The target is an HTH arsR-type domain-containing protein from Planctomycetota.

Target sequence: MEDLRPHARDVPAAPECDPHDHSARPRTPVPERAFSGAVRLFRALGDEQRLRTLELLERGEACVSEIAATFDEPLSTVSHRLRLLEGVGLVARRRDGRHVYYALADDHVRHLVRDALDHALE

Starting nanobody, numbered sequentially along its chain: EVQLVESGGGLVQAGGSLRLSCVASGIILDLFFNAWYRQPPGNERDWVATITDTGTDYADSVKGRFTVSRDNAKNTLYLQMNSLEPEDTATYYCWDFGNDIWGQGTLVTVSS

Predicted starting complex, target first:
């Protein structure tokens, strides 16, 4: 497939920004709730302790006590943080008998957290 | 200034009902993610209920008896508490995700 043609004088101009006119072009619109939901996720990620908690959970699930011990924080502080993260859809909990474990909600969250941290190091 | 103000607490006999209100001032509640917590005397603050734009969730100890709701036009979060028990005695706090702030609390005392 060879479609590299230089712009020659006899070639009609490539369509300028006329085109497919955004209103005429078929595409799936992004629903408004996706924008508001995404803003809430980014607001949640904009906190150091919350981001550190998500990074910890990237490595595997944990209960409140394990997270509190890792960060040397009160159980109530960590429990509240985890409920916040769950409420915006960044973590999910799983029961195993009497224990409750938290993990990242899905692979999209894991990639989002990893990409943000990797980008900050560039 | 930005604050949350709880009201509606008081003394009630076991089996009774109360409705707590939490009114935001200086902000508009996001109203997509709010919660109620309570602090029993001498204990840590415990989670009671959460309301988001997709649903509600409750602590097991209050499920079926308490209902969280909100009224966007009044910038107000509510907690309806029915079939109250002495173990529900606590200071009740509301919390707002958008501003990450707590109210000052309203005391509920449930007598036997």
């Amino acid at each position: 497939m060879e479609d590299l043609r230089p712009h020659a004088r006899d070639v009609p101009a490539a369509p300028e920004c006329d085109p497919h006119d955004h209103s005429a072009r078929p595409r799936t619109p992004v629903p408004e709730r996706a924008f508001s939901g995404a803003v809430r996720l980014f607001r949640a990620l904009g906190d150091e302790q919350r981001l550190r908690t998500l990074e910890l959970l990237e490595r595997g699930e944990a209960c409140v006590s394990e997270i509190a011990a890792t960060f040397d924080e009160p159980l109530s502080t960590v429990s509240h943080r985890l409920r916040l993260l769950e409420g915006v859809g960044l973590v999910a909990r799983r029961r195993d008998g009497r224990h409750v474990y938290y993990a990242l909600a899905d692979d999209h969250v894991r990639h989002l957290v990893r990409d943000a941290l990797d980008h900050a190091l560039e | 200034e930005v604050q949350l103000v709880e009201s509606g607490g008081g003394l009630v006999q076991a089996g009774g009902s109360l409705r707590l209100s939490c009114v935001a001032s200086g902000i508009i509640l996001d109203l997509f993610f709010n919660a109620w917590y309570r602090q029993p005397p001498g204990n840590e603050r415990d989670w009671v209920a959460t309301i988001t734009d997709t649903g509600t969730d409750y602590a097991d100890s209050v499920k079926g008896r308490f209902t969280v709701s909100r009224d966007n036009a009044k910038n107000t979060l509510y907690l309806q508490m029915n079939s109250l028990e002495p173990e529900d005695t606590a200071t009740y706090y509301c919390w707002d995700f958008g501003n990450d702030i707590w109210g000052q609390g309203t005391l509920v005392t449930v007598s036997s």

All structures and outcomes here are computed predictions, and none has been tested by experiment.

What happens when the binder takes T52G and D53I together in CDR2? Its Thr52 has no lasting contact with the target, while Asp53 forms a salt bridge with the target's Arg40.

Prediction: The modelled interface deteriorates, and the starting design stays. The mutant cannot be placed on the target with confidence. Isoleucine cannot pair with arginine's charge, and glycine may loosen the loop, so either mutation could be responsible.

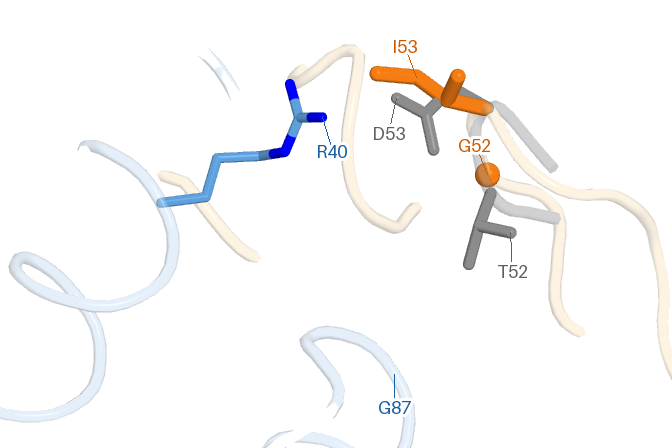
D53I and T52G, overlaid on the earlier pose, with old side chains gray, new ones orange, and target Arg40 and Gly87 blue. Dashes in these pictures mark polar contacts in a single prediction; only those that persist from model to model count as bonds in the text.

How does the binder fare with W95N and F97R in CDR3? Trp95 hydrogen-bonds to the target's His80 and rests against both His80 and Leu84. Phe97 lies against target Ala44, Leu84 and Val88.

Prediction: This pair makes the modelled interface deteriorate, leaving no reliable pose. Asparagine probably covers too little of the surface that tryptophan covers, and arginine brings a charge to a nonpolar patch.

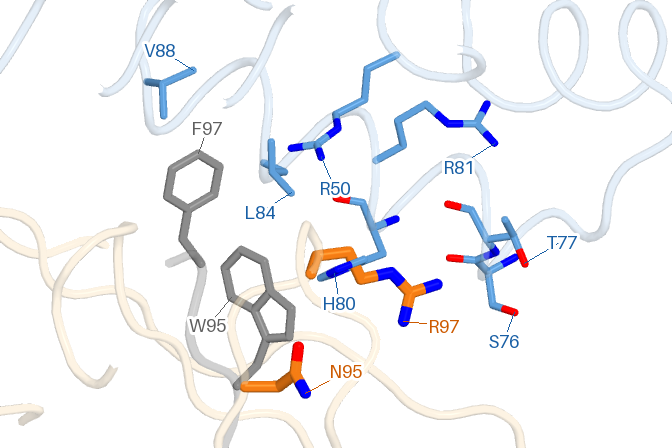
F97R and W95N, overlaid on the earlier pose, with target residues including His80, Leu84 and Val88.

What if CDR3 receives F97L and N99H instead? Leucine replaces the ring that meets target Ala44, Leu84 and Val88, and histidine replaces an asparagine with no regular partner.

Prediction: The modelled interface deteriorates, and the binder's position becomes uncertain. Leucine keeps the site hydrophobic and Asn99 has no steady contact to lose, so the contacts offer no clear explanation.

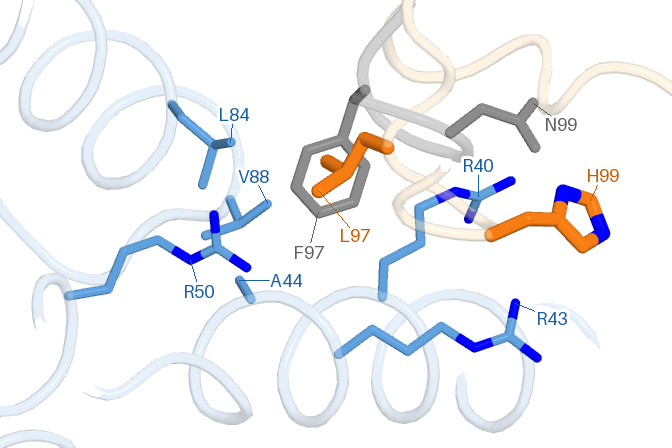
F97L and N99H, with target residues including Ala44, Leu84 and Val88.

What do F32W and F33S do in CDR1? The binder's Phe32 leans on target Arg40, and Phe33 covers Leu84, Gly87 and Val88 along a target helix.

Prediction: With these mutations the modelled interface deteriorates, and no dependable pose emerges. A small, polar serine would leave the helix's nonpolar face exposed, while tryptophan may be too bulky at position 32. Their effects cannot be separated.

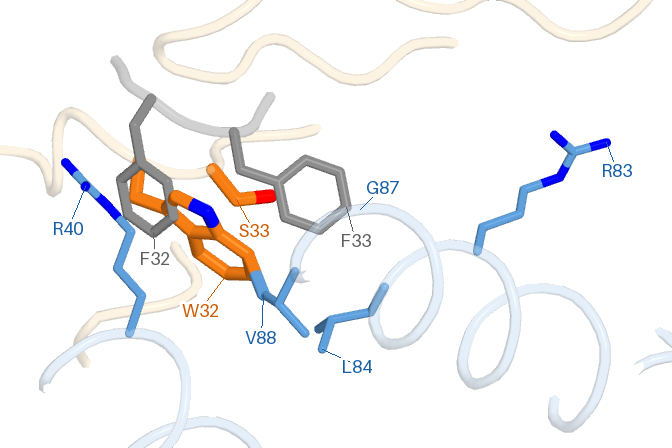
F32W and F33S, with target Arg40, Arg83, Leu84, Gly87 and Val88.

What follows when F32Q and W95N turn two of the binder's aromatic side chains into amides? Phe32 touches the target's Arg40, and Trp95 touches its His80 and Leu84.

Prediction: The modelled interface deteriorates, with no clear placement for the mutant. Amides can form hydrogen bonds, but they lack the broad, flat faces that probably suit packing against arginine, histidine and leucine.

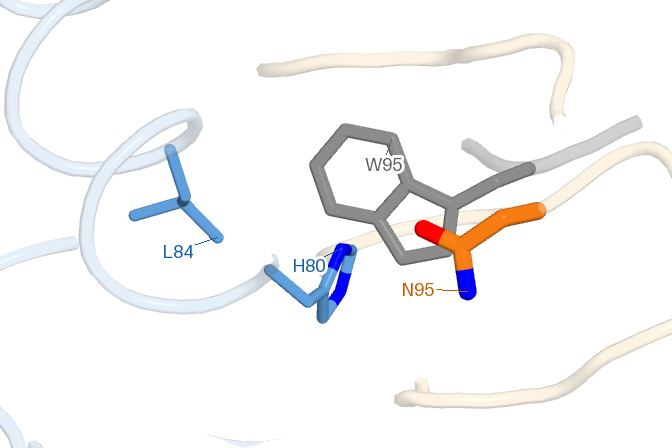
W95N, with target His80 and Leu84.

How does a shift toward positive charge, through D53N and W95R, affect the binder? Asp53 pairs with target Arg40, and Trp95 sits against target His80 and Leu84.

Prediction: The mutant's modelled interface deteriorates, and its pose is unresolved. Asparagine keeps aspartate's shape but gives up the charge needed for a salt bridge. The new arginine may also be unwelcome on a target surface already rich in arginines.

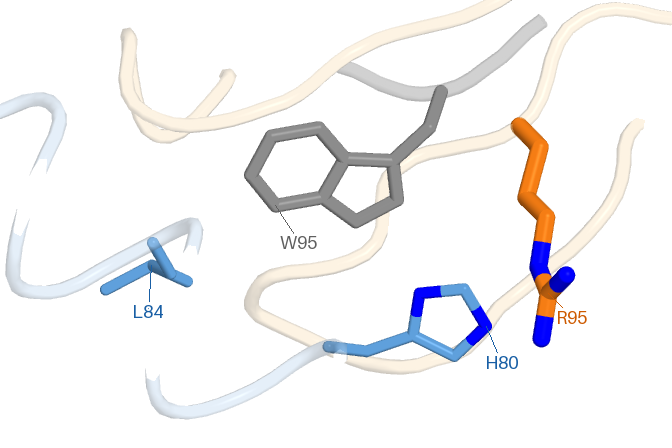
W95R, with target His80 and Leu84.

What if the same binder positions shrink, with D53G and W95V? These mutations remove the carboxylate facing target Arg40 and the indole ring against target His80 and Leu84.

Prediction: Again the modelled interface deteriorates without a trustworthy pose, so the starting nanobody remains the best design so far. Valine is hydrophobic but short, and its side chain cannot hydrogen-bond to His80. That may matter, though the missing salt bridge could also account for the result.

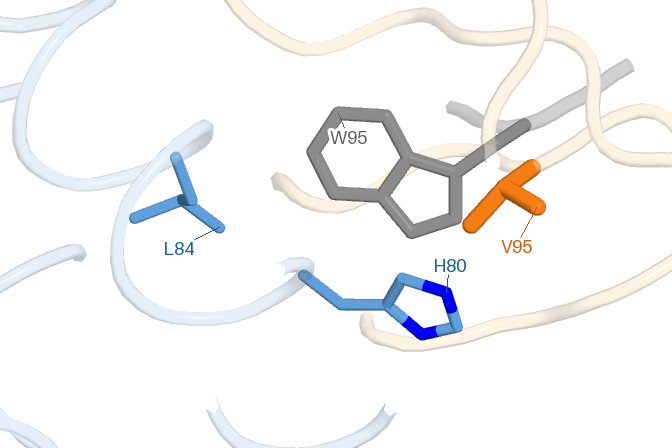
W95V, with target His80 and Leu84.

What comes of combining L31D in CDR1 with F97A in CDR3? The binder's Leu31 has no persistent target contact, while Phe97 meets the target's Ala44, Leu84 and Val88.

Prediction: The modelled interface improves, and both mutations are carried forward. Asp31 finds no steady partner and Ala97 only grazes Leu84, but the binder shifts its pose. Its Asp30 gains a salt bridge with target Arg43, its Phe32 now also lies against Arg43 and Ala44, and its Phe33 leaves Val88.

Removing the ring at 97 may let CDR1 settle differently, and the added negative charge may suit the basic target surface. Neither mutation is tested alone, and the new contacts arise at residues that are not mutated.

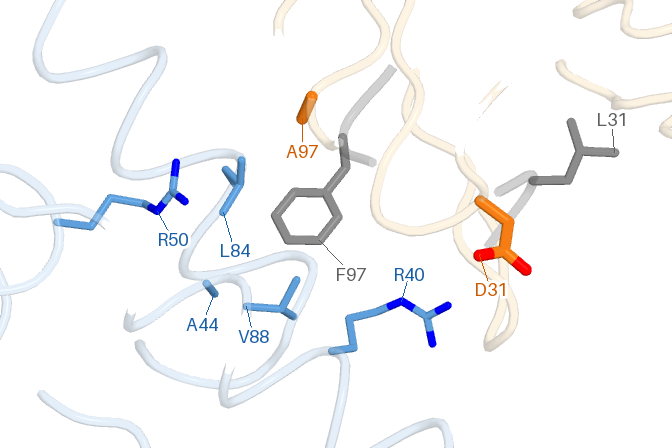
F97A and L31D, with target Arg40, Ala44, Arg50, Leu84 and Val88.

How does this new design respond to F33M and W95E? The binder's Phe33 now rests on target Arg83 and Leu84, and Trp95 on target His80 and Leu84.

Prediction: The modelled interface deteriorates sharply, and the mutant has no convincing placement. Glutamate would put a charge beside a leucine, where shedding water is costly, and flexible methionine may be a poor substitute for a rigid ring.

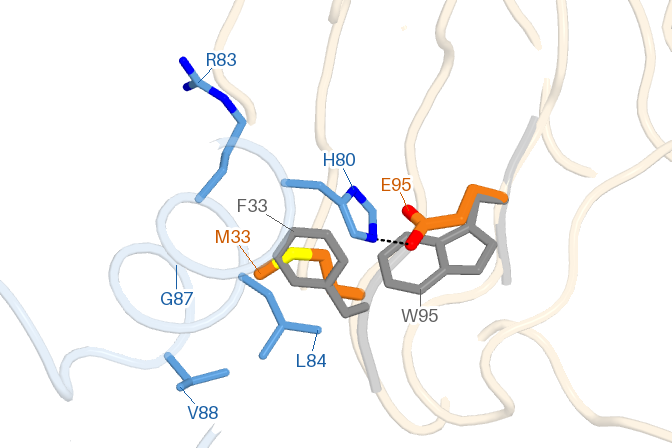
F33M and W95E, with target His80, Arg83, Leu84, Gly87 and Val88.

What is the effect of T54D in CDR2 with G98A in CDR3? The binder's Thr54 makes no consistent contact, and Gly98 just brushes the target's Arg43.

Prediction: Here the modelled interface improves, making this mutant the best design so far. Asp54 lies against target Arg40, Ala98 still only brushes Arg43, and the binder's Phe32 gives up contacts with target Leu84 and Val88. Another acidic side chain near Arg40 is a plausible reason, although alanine could also help by stiffening CDR3.

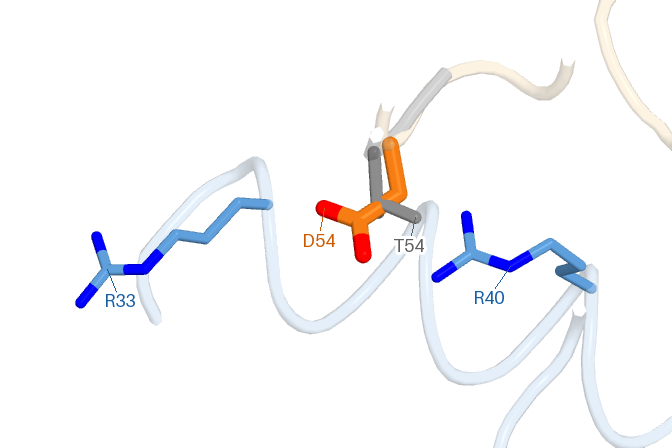
T54D, with target Arg33 and Arg40.

What happens when F33M is paired with T50K in CDR2? In the best design so far, Phe33 covers target Leu84, Gly87 and Val88, while Thr50 makes glancing contact with target Arg83.

Prediction: There is a large deterioration in the modelled interface, and no pose is predicted with confidence. Lysine near Arg83 would bring like charges together, and methionine removes the ring from the helix face. Either or both could be at fault.

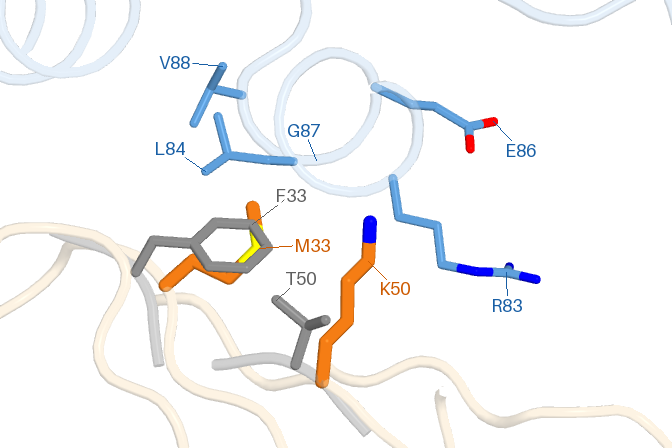
F33M and T50K, with target Arg83, Leu84, Glu86, Gly87 and Val88.

Where do F32Y and D53S lead? The binder's Phe32 nestles against target Arg40, Arg43 and Ala44, and Asp53 holds its salt bridge with Arg40.

Prediction: The modelled interface deteriorates greatly, leaving the binder's placement in doubt. Serine cannot replace the charge pairing, and tyrosine's hydroxyl may not fit where phenylalanine does. Because they change together, the result says little about tyrosine alone.

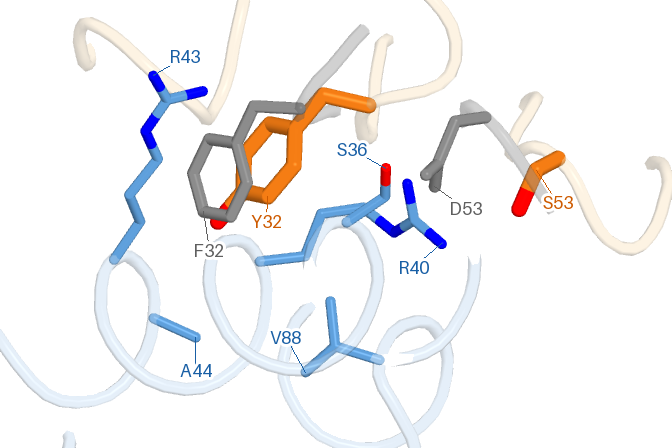
F32Y and D53S, with target Ser36, Arg40, Arg43, Ala44 and Val88.

What about F32D with T50A? The first puts an acid in place of the binder's ring against target Arg40, Arg43 and Ala44. The second trims a threonine that scarcely reaches target Arg83.

Prediction: This mutant's modelled interface deteriorates severely and yields no reliable pose. An acid beside arginines looks attractive, but position 32 probably needs a broad nonpolar surface more than a complementary charge. A cost from T50A cannot be excluded.

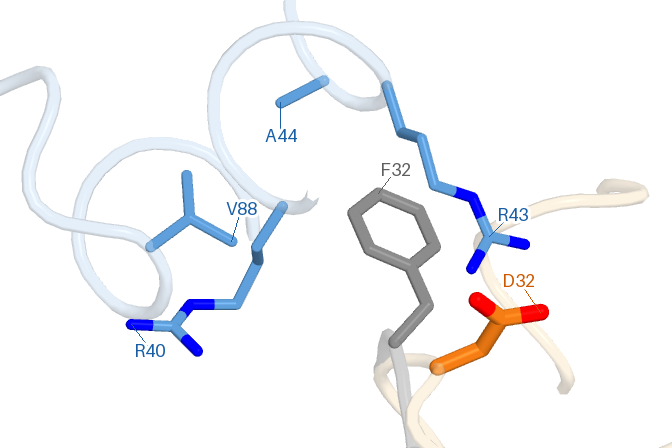
F32D, overlaid on the earlier pose, with target Arg40, Arg43, Ala44 and Val88.

What does F33Y do on its own? It adds a hydroxyl to the CDR1 ring that lies over the target's Leu84, Gly87 and Val88.

Prediction: The modelled interface improves, and Tyr33 joins the best design so far. It stays against Leu84 and Val88, though no longer against Gly87. The gain belongs to this mutation, but the contacts do not explain it, since the hydroxyl shows no hydrogen bond to the target. Keeping the ring probably preserves the nonpolar packing.

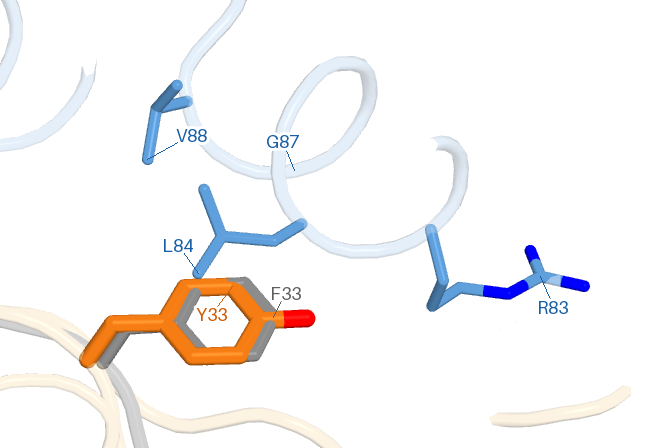
F33Y, with target Arg83, Leu84, Gly87 and Val88.

How do D53Q and D54F play out in CDR2? Both binder aspartates now form salt bridges with target Arg40. Asp54 also presses against that arginine, and Asp53 hydrogen-bonds to target Ser36.

Prediction: The modelled interface deteriorates by a wide margin. Gln53 touches and hydrogen-bonds to Arg40, and Phe54 reaches target Val88. The binder's Tyr33 gains contact with target Arg83, while its Thr52 loses contact with Arg40. The new neutral contacts apparently cannot make up for the salt bridges and the bond to Ser36.

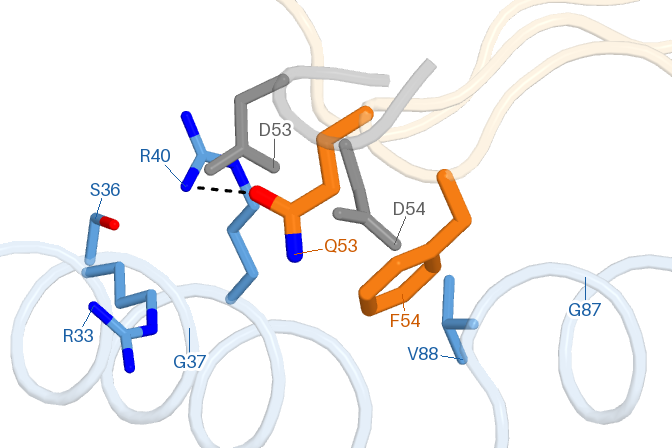
D53Q and D54F, with target residues including Ser36, Arg40 and Val88.

What results from F32K alone? A flexible, positively charged lysine replaces the CDR1 ring that contacts target Arg40, Arg43 and Ala44.

Prediction: With lysine there, the modelled interface deteriorates steeply. Lys32 has no stable target contact, and the pose moves. The binder's Asp30 loses its salt bridge with Arg43, and its Thr52 leaves Arg40. Its Tyr33 trades target Leu84 for Arg83 and Glu86, hydrogen-bonding to Arg83. Lost packing and repulsion from the arginines probably combine, suggesting that Phe32 helps hold the whole binder in position.

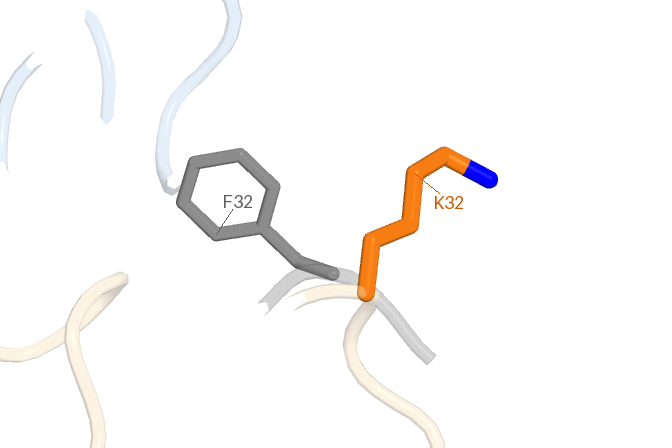
F32K, with the earlier binder overlaid on the new pose and no target residue near enough to draw.

What does T52R change in CDR2? In the best design so far, the small, neutral Thr52 rests against the target's Arg40.

Prediction: The modelled interface deteriorates, and threonine is kept. Arg52 places its positive charge close to Arg40, probably repelling the same target residue that the binder's Asp53 and Asp54 attract.

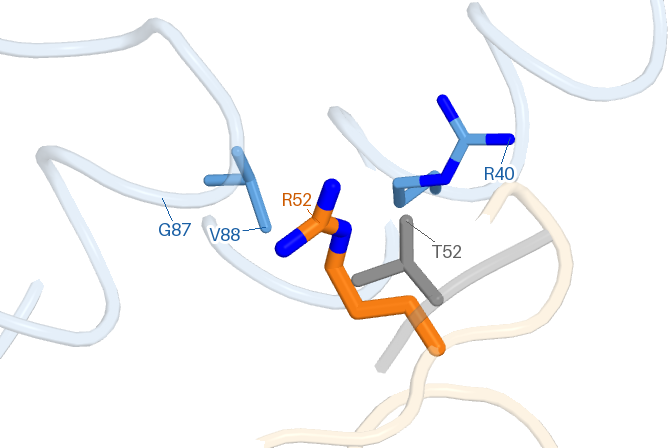
T52R, with target Arg40, Gly87 and Val88.

The best design overall carries L31D, F33Y, T54D, F97A and G98A. Its modelled interface improves greatly on that of the starting nanobody and is predicted with moderate confidence.

Final sequence: EVQLVESGGGLVQAGGSLRLSCVASGIILDDFYNAWYRQPPGNERDWVATITDDGTDYADSVKGRFTVSRDNAKNTLYLQMNSLEPEDTATYYCWDAANDIWGQGTLVTVSS

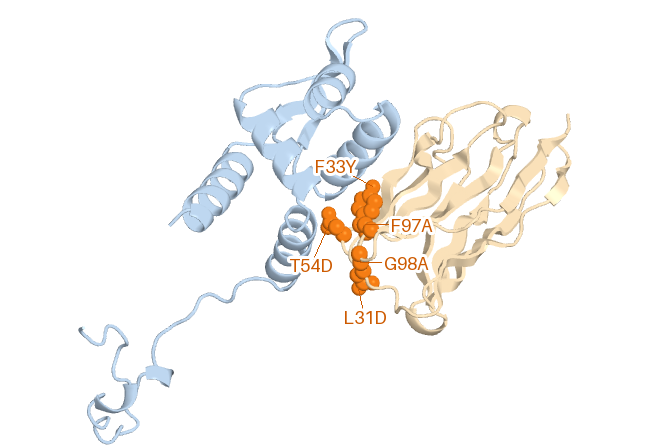
The whole final complex, with the target pale blue, the binder pale orange and side chains that differ from the start as orange spheres.

Against this target, the predictions favor a binder that offers acidic side chains to Arg40 and Arg43 and aromatic rings to the helical surfaces. The binder's Asp53 and Asp54 pair with target Arg40, with a small, neutral Thr52 alongside, and its Asp30 pairs with Arg43.

Among the binder's rings, Phe32 lies against target Arg40, Arg43 and Ala44, and tyrosine is preferred to phenylalanine at 33, over Leu84 and Val88. Trp95 covers target His80 and Leu84, and every mutant replacing it fares worse, though each has a second mutation. The framework adds support, with Tyr37 and Trp102 on target His80 and Trp47 on Arg83. Position 97 can be small, at least alongside Asp31.

The predictions argue against positive charge at binder positions 32 and 52, against removing the acids at 53 and 54, and, less directly, against nonaromatic side chains at 33 and 95. They favor keeping the rings at 32, 33 and 95 and placing negative charge around them, within reach of the target's arginines.